User: A histidine sits on a strand of the target, an ABM domain-containing protein from Glomerellales, beside a patch of leucines and valines. A nanobody is modelled against that site.

Target: MGTDQIDLVAIITPKKGQTERFLSLFAACAAHAEKSEPGTLRYRIHRGKRDETSGAEELVVCETYENAAALQTHLAGAHVKAMVGEIEAGTLTENVKVIHVTPGAGYERARF

Starting nanobody: QVQLVETGGGSVQAGDSLTLSCAASERLSWSYILGWYRQVPGKEREPVAALNGQGVVLNYADSVEGRFTISRDNAKNTMYLRMSSLKPEDTAVYYCAAKNMYSPSDEYAYWGQGTQVTVSS

Backbone model:
Amino acid sequence: MGTDQIDLVAIITPKKGQTERFLSLFAACAAHAEKSEPGTLRYRIHRGKRDETSGAEELVVCETYENAAALQTHLAGAHVKAMVGEIEAGTLTENVKVIHVTPGAGYERARF
Amino acid sequence: QVQLVETGGGSVQAGDSLTLSCAASERLSWSYILGWYRQVPGKEREPVAALNGQGVVLNYADSVEGRFTISRDNAKNTMYLRMSSLKPEDTAVYYCAAKNMYSPSDEYAYWGQGTQVTVSS
Repeated sequence: MGTDQIDLVAIITPKKGQTERFLSLFAACAAHAEKSEPGTLRYRIHRGKRDETSGAEELVVCETYENAAALQTHLAGAHVKAMVGEIEAGTLTENVKVIHVTPGAGYERARF
Repeated sequence: QVQLVETGGGSVQAGDSLTLSCAASERLSWSYILGWYRQVPGKEREPVAALNGQGVVLNYADSVEGRFTISRDNAKNTMYLRMSSLKPEDTAVYYCAAKNMYSPSDEYAYWGQGTQVTVSS
């Protein structure tokens, strides 16, 4: 299980004025994944604070897929393709960086 | 499957410029990292430059920085390497390569056949 699992962190730099649109497109992807993609184990986005010097705003996405097939199912989804279409058109993002991650150190406390 | 084809190689004099092209057989999605590598006979293939699907440059080899420029034209499905101020040390077979950033492997999955660049002193 763990050796097949794919954990990703994506760092998104949206184009100026496009943060809310990216979040809206992401929310549609997340709603579909929660309902219909049992192999998408985590799919969350976090807003970074705007950097006062550069004005840049970054979004951080945490994604976990149970295996490569689950990742491919997610990427093939209509909502993901719509978001990718805008990325490819050059209208939505300045950059997308994907980092493959494995556990380093630390803890997560259970919630009540 | 993606097929990559390099063109634009040739023989030039030191100081000249040359632009290599890498055409892909199908549209590469934004998730592909594209790179140029080069190989001198008897040595291992070495990285030259890379950029992501949105055209952001990821790196240049120290030996080419300031002289080479990597770029892509997504409408033409083509990547370029503009090489300026060429030196005899730049003589090599140049390869283009592609990998998907969602792939867990660090290795490039697709490679072209290569194009020879020869720089005479």

How are substitutions judged?

Expert: Structures and outcomes alike are computed predictions, not measurements. Each design is compared with the parent, the best so far. Substituted residues are the binder's and their contact partners are the target's, numbered sequentially along each chain rather than by an antibody scheme.

User: Gln54 in CDR2 hydrogen-bonds to Thr93 and the Val96 backbone, and rests against Asn95. Does Gln54Asp enhance binding?

Expert: No, predicted binding is greatly diminished, and no reliable pose emerges. The shorter, charged aspartate may be unable to reach those partners.

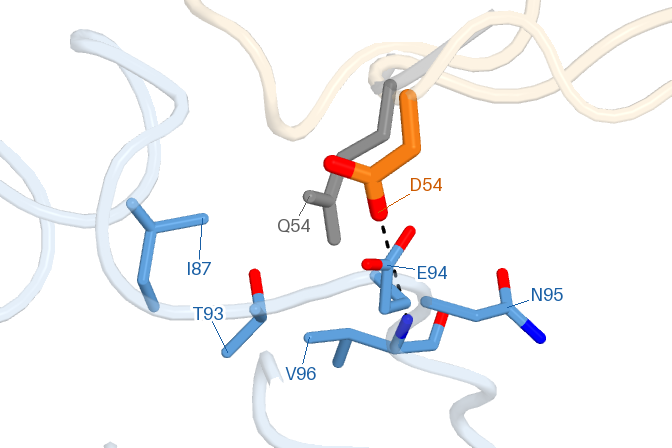
Gln54Asp near Thr93, Asn95 and Val96, with the old side chain gray, the new one orange and target residues blue. Dashes in these pictures mark polar contacts in a single prediction; the text counts only contacts that most of the models share.

User: In CDR3, Ser103's backbone hydrogen-bonds to His100, and Pro104 leans on that histidine. Determine whether binding rises after Ser103Thr with Pro104Leu.

Expert: No, it is predicted to fall. Both contacts survive, but the binder's Tyr102 loses Leu71, perhaps because the loop shifts.

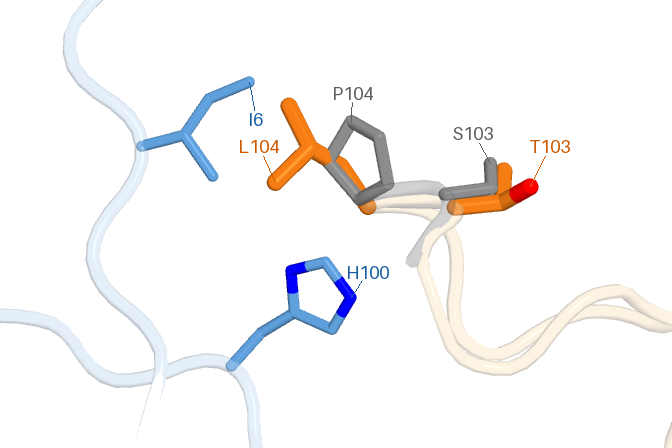
Ser103Thr and Pro104Leu beside Ile6 and His100.

User: Tyr102 in CDR3 nestles among Leu8, Leu71, Leu75 and Val98. Is Tyr102Ser likely to hurt the interaction?

Expert: Yes, it is expected to hurt badly, leaving the placement uncertain. A small polar serine probably cannot cover this hydrophobic patch.

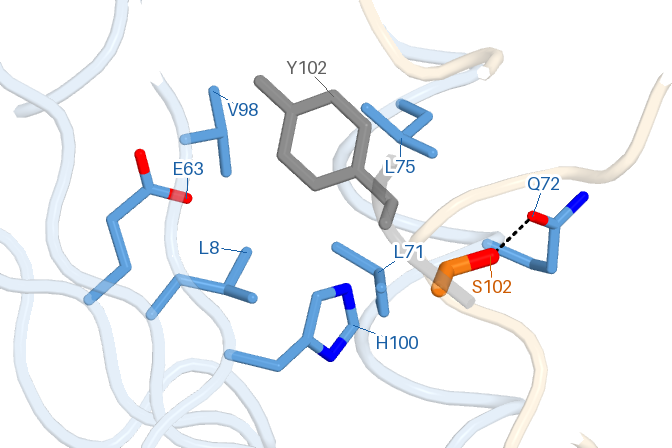
Tyr102Ser among Leu8, Leu71, Leu75 and Val98.

User: Trp30 in CDR1 lies against Val84, Ile87, Glu88 and Val96, with a backbone hydrogen bond to Glu88. Rate Trp30Tyr combined with Tyr102Lys, which replaces the ring among the leucines.

Expert: Very harmful, by prediction, with no dependable pose. Putting a charge among leucines is a plausible cause, though the substitutions are not separated.

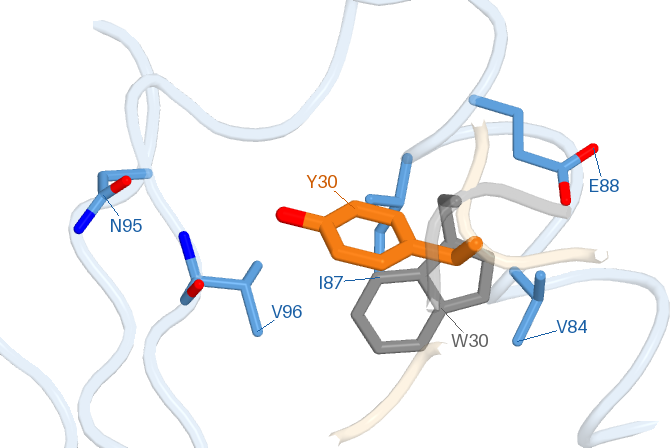
Trp30Tyr near Val84, Ile87, Glu88 and Val96.

User: Is binding enhanced by pairing Gln54Asp, beside Thr93, with Tyr102Ser, at the leucine patch?

Expert: No, it is sharply diminished in the prediction, and the pose is unresolved. Neither substitution is tolerated alone, and neither rescues the other.

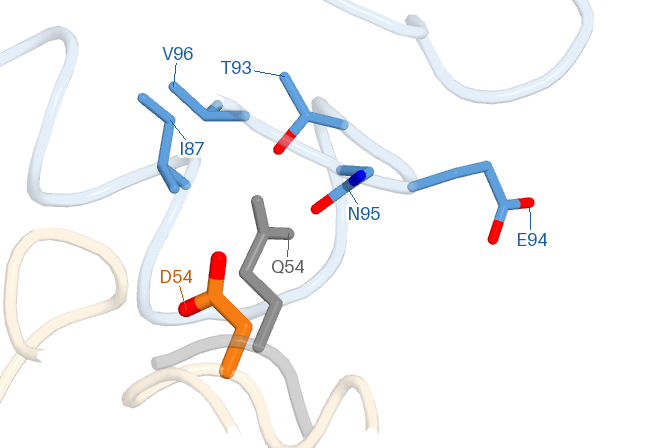
Gln54Asp laid onto the parent's pose, near Thr93 and Val96.

User: Take Gln54 again, with its hydrogen bonds to Thr93 and Val96. Determine whether binding rises after Gln54His.

Expert: Yes, predicted binding rises, and this becomes the parent. His54 keeps a hydrogen bond to Thr93 and lies against Glu94, Asn95 and Val96, while the binder's Met101 gains Val96. The ring seems to combine polar bonding with a broader packing surface.

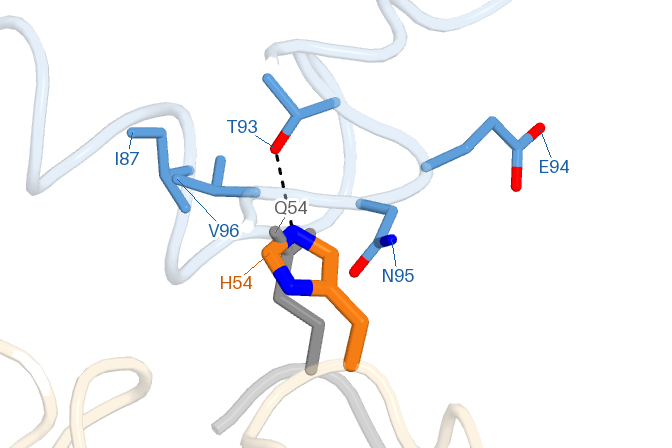
Gln54His alongside Thr93, Glu94, Asn95 and Val96.

User: Arg27 in CDR1 grazes Glu88, and Trp30 covers Val84, Ile87, Glu88 and Val96. Are Arg27Lys and Trp30Lys together likely to hurt?

Expert: Yes, the predicted harm is large. Lys27 makes no lasting contact and Lys30 holds only Glu88. The binder's Ser29 gains a hydrogen bond to Glu88, but Tyr102 loses Leu8. Uncovering the valines and isoleucine is the likely cost.

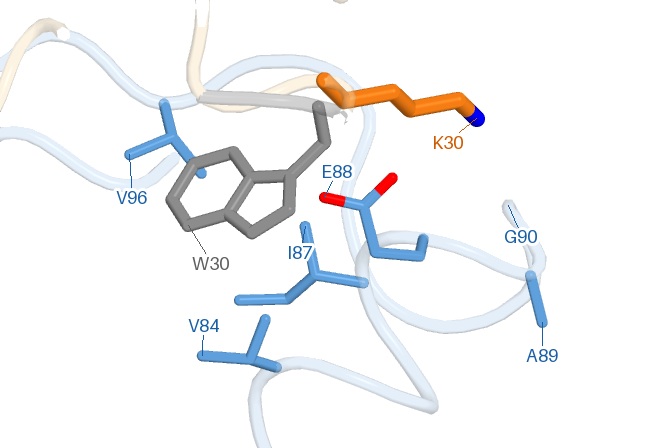
Trp30Lys near Val84, Ile87, Glu88 and Val96.

User: Asn52 in CDR2 hydrogen-bonds to Asn95, and Pro104 touches His100. Rate Asn52His with Pro104Leu.

Expert: Severely harmful in the model, which cannot place the binder reliably. A disrupted Asn95 bond or a looser CDR3 could be responsible.

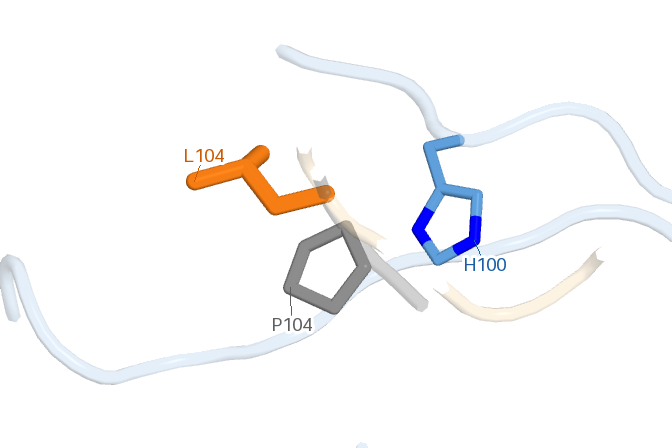
Pro104Leu laid onto the parent's pose, beside His100.

User: Tyr102 now touches Leu8 and Val98, and both it and Ser103 make backbone hydrogen bonds to His100. Does Tyr102Gly with Ser103Ala enhance binding?

Expert: No, expected binding is much diminished, without a credible pose. Glycine removes the ring and adds flexibility, probably unsettling the loop.

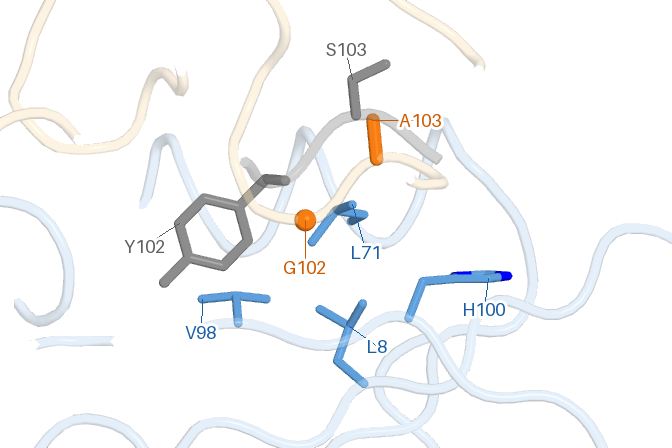
Tyr102Gly and Ser103Ala near Leu8, Val98 and His100.

User: His54 bonds to Thr93 and contacts Glu94, Asn95 and Val96. Determine whether binding rises after His54Asn.

Expert: No, it is predicted to fall steeply, and no pose is trustworthy. Asparagine is neutral but as short as aspartate, suggesting that reach matters here.

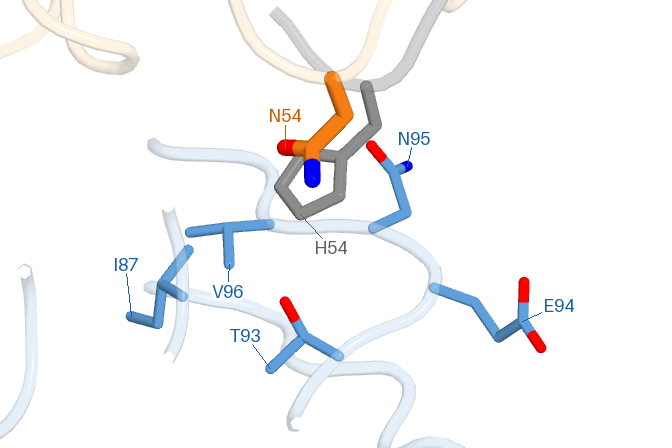
His54Asn beside Thr93, Asn95 and Val96.

User: Met101 in CDR3 rests on Val96 and Val98, its backbone bonded to His100. Is Met101Gln likely to hurt when joined by His54Asn, beside Thr93?

Expert: Yes, greatly, according to the prediction, and the binder finds no settled position. His54Asn does that alone, so little is learned about Gln101.

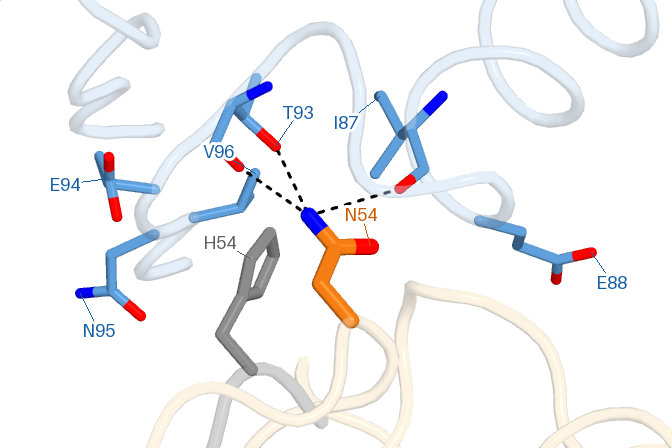
His54Asn near Thr93, Glu94, Asn95 and Val96.

User: Rate His54Leu with Pro104Trp, replacing the residues that touch Thr93 and His100, respectively.

Expert: Most likely very harmful, as no convincing pose is computed. Leucine's side chain cannot hydrogen-bond to Thr93, and tryptophan may crowd His100. Either could explain it.

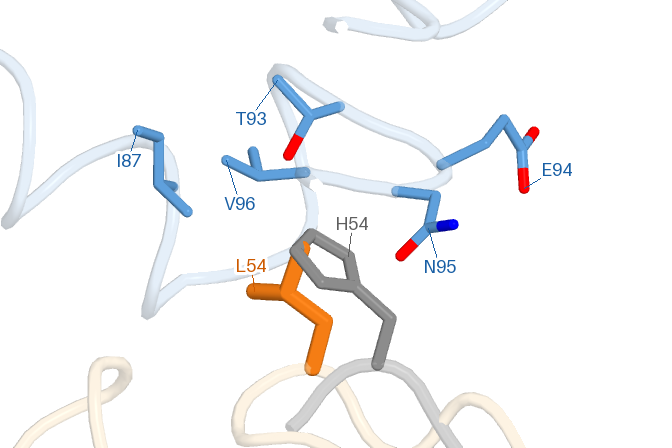
His54Leu near Thr93, Asn95 and Val96.

User: Does Tyr102Ala, at the ring touching Leu8 and Val98, enhance binding?

Expert: No, predicted binding is heavily diminished and the pose is unclear. Alanine is nonpolar yet fares like serine, so the patch apparently needs bulk.

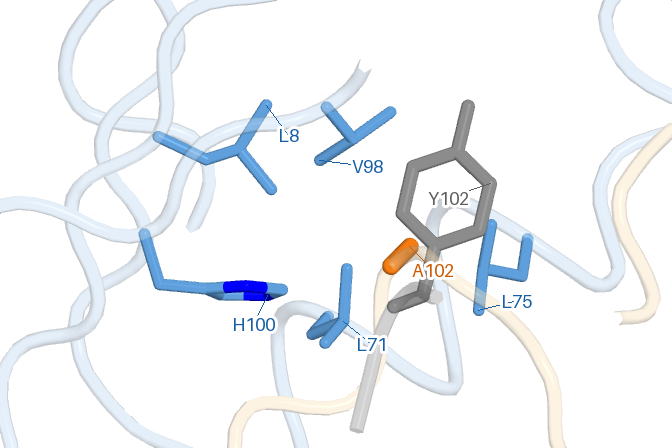
Tyr102Ala among Leu8, Leu71, Leu75 and Val98.

User: Met101 touches Val96 and Val98, and its backbone and Ser103's bond to His100. Determine whether binding rises after Met101Leu with Ser103Tyr.

Expert: No, modelled binding falls. Tyr103 reaches Leu71 and hydrogen-bonds to Gln72, and the backbone bonds persist, but Leu101 loses Val96. That loss may outweigh the gains.

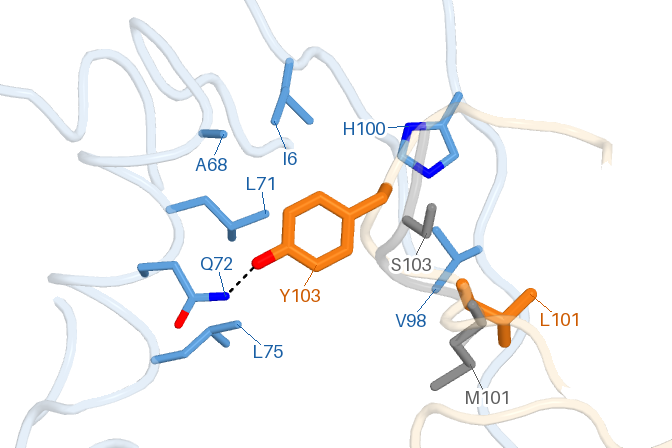
Met101Leu and Ser103Tyr near Leu71, Gln72, Val98 and His100.

User: Trp30 covers Val84, Ile87, Glu88 and Val96, while Val56 in CDR2 touches Asn95. Is Trp30Tyr with Val56Lys likely to hurt?

Expert: No, it is predicted to help, and both carry forward into the new parent. Tyr30 keeps that packing and makes a backbone hydrogen bond to Glu88, whereas Lys56 only brushes Asn95. The contacts do not clearly explain the gain, but they suggest Lys102 was the trouble in the earlier Tyr30 design.

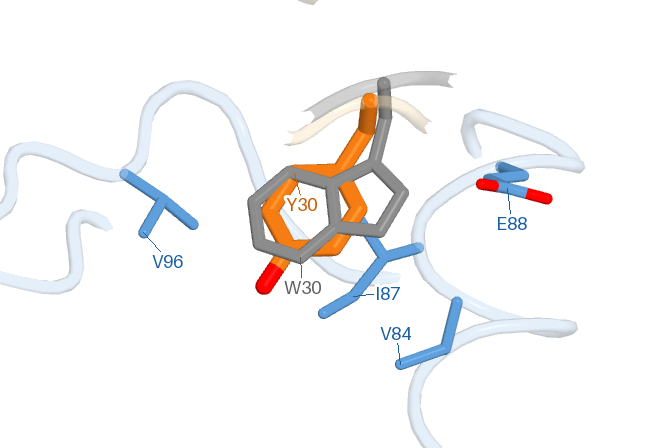
Trp30Tyr against Val84, Ile87, Glu88 and Val96.

User: In this parent, Tyr102 touches Val98, and its backbone and Ser103's bond to His100. Rate Tyr102Phe with Ser103Phe.

Expert: Beneficial, by prediction, and this becomes the parent. Phe102 contacts Leu8, Leu71 and Val98, Phe103 spreads over Ala68, Leu71, Gln72 and Leu75, and the binder's Pro104 gains Ile6. Wider hydrophobic burial seems to outweigh the lost backbone bonds, though neither ring can be credited alone.

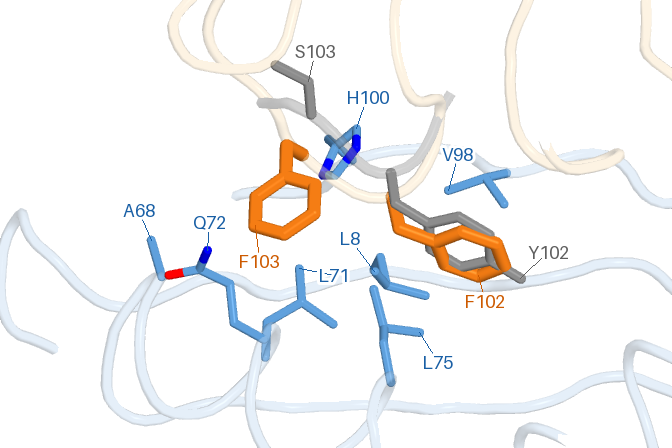
Tyr102Phe and Ser103Phe among Leu8, Ala68, Leu71, Leu75 and Val98.

User: Phe102 sits against Leu8, Leu71 and Val98, and Tyr108 in CDR3 against Ala68 and Gln72. Is binding enhanced by Phe102Thr with Tyr108Arg?

Expert: No, it is predicted to be far weaker, with no firm pose. Threonine fits the pattern of small residues faring poorly at 102, and arginine may add to the damage.

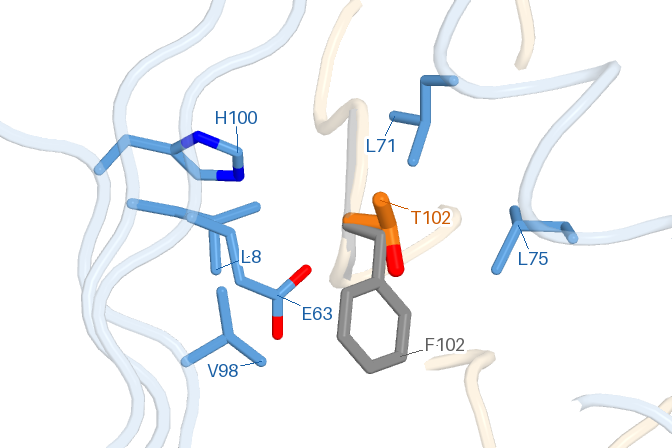
Phe102Thr laid onto the parent's pose, near Leu8, Leu71 and Val98.

User: Tyr30 covers Val84, Ile87, Glu88 and Val96, and Phe102 meets Leu8, Leu71 and Val98. Determine whether binding rises after Tyr30Ser with Phe102Tyr.

Expert: No, computed binding falls a long way. Tyr102 packs well, adding Leu75 and a backbone bond to His100, but Ser30 retains only its backbone bond to Glu88. Elsewhere, the binder's Ser29 loses Glu88, Met101 loses Val96 and Pro104 loses Ile6. Since earlier parents accept Tyr102, the missing ring at 30 is the likelier cause.

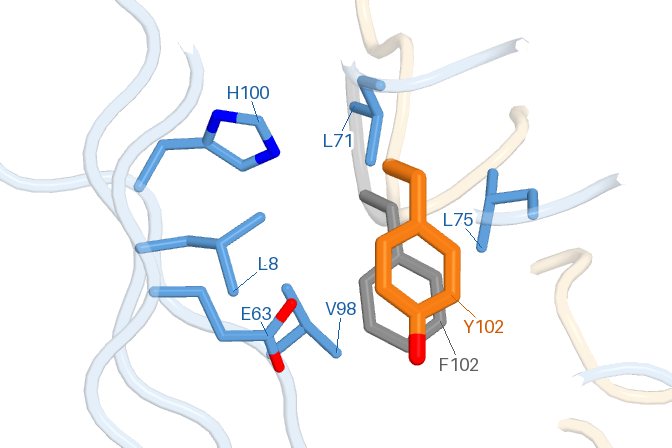
Phe102Tyr among Leu8, Leu71, Leu75 and Val98.

User: Lys56 skims Asn95, and Met101 lies on Val96 and Val98 with its backbone bonded to His100. Is Lys56Tyr with Met101Trp likely to hurt?

Expert: Yes, it is expected to hurt greatly, and no pose is convincing. Tryptophan may be too bulky against that strand, though Tyr56 could also contribute.

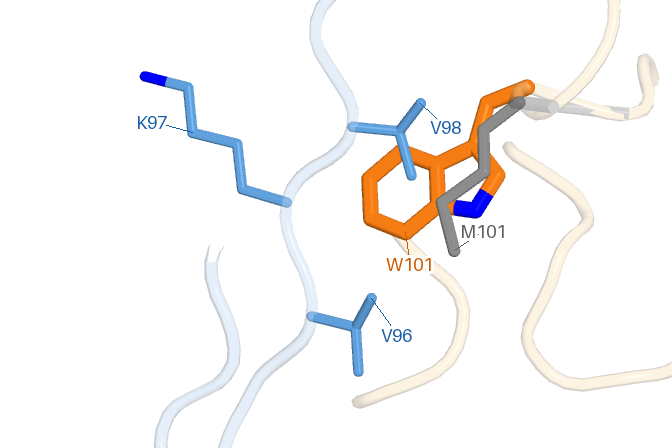
Met101Trp beside Val96, Lys97 and Val98.

User: Which design is best overall?

Expert: The one carrying Trp30Tyr, Gln54His, Val56Lys, Tyr102Phe and Ser103Phe. Its predicted binding is far better than the start's, and its interface is modelled with confidence.

Final nanobody: QVQLVETGGGSVQAGDSLTLSCAASERLSYSYILGWYRQVPGKEREPVAALNGHGKVLNYADSVEGRFTISRDNAKNTMYLRMSSLKPEDTAVYYCAAKNMFFPSDEYAYWGQGTQVTVSS

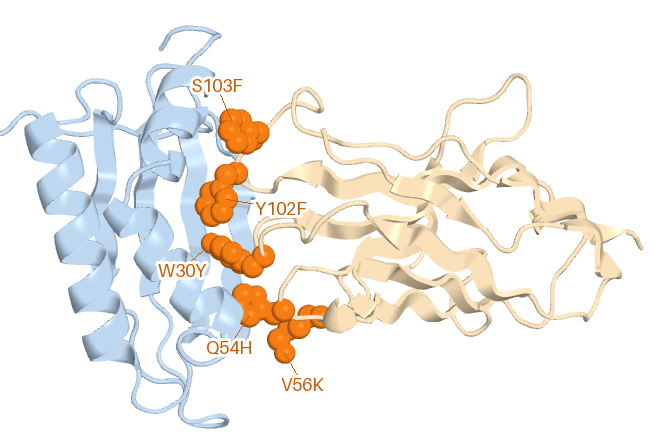
The final complex, with the target pale blue, the binder pale orange and side chains differing from the start as orange spheres.

User: What does this target want from a binder?

Expert: The predictions favor aromatic rings on two hydrophobic patches: tyrosine or tryptophan at binder position 30, over the target's Val84, Ile87 and Val96, and phenylalanine or tyrosine at 102, against Leu8, Leu71 and Val98. Alongside Phe102, they favor Phe103 on the helix from Ala68 to Leu75. At 54 they prefer histidine, then glutamine, both able to hydrogen-bond to Thr93.

The binder's Asn52, Met101, Pro104 and Tyr108 look worth keeping, although each is changed only in combination. The predictions disfavor small or charged residues at 30 and 102, and short polar ones at 54.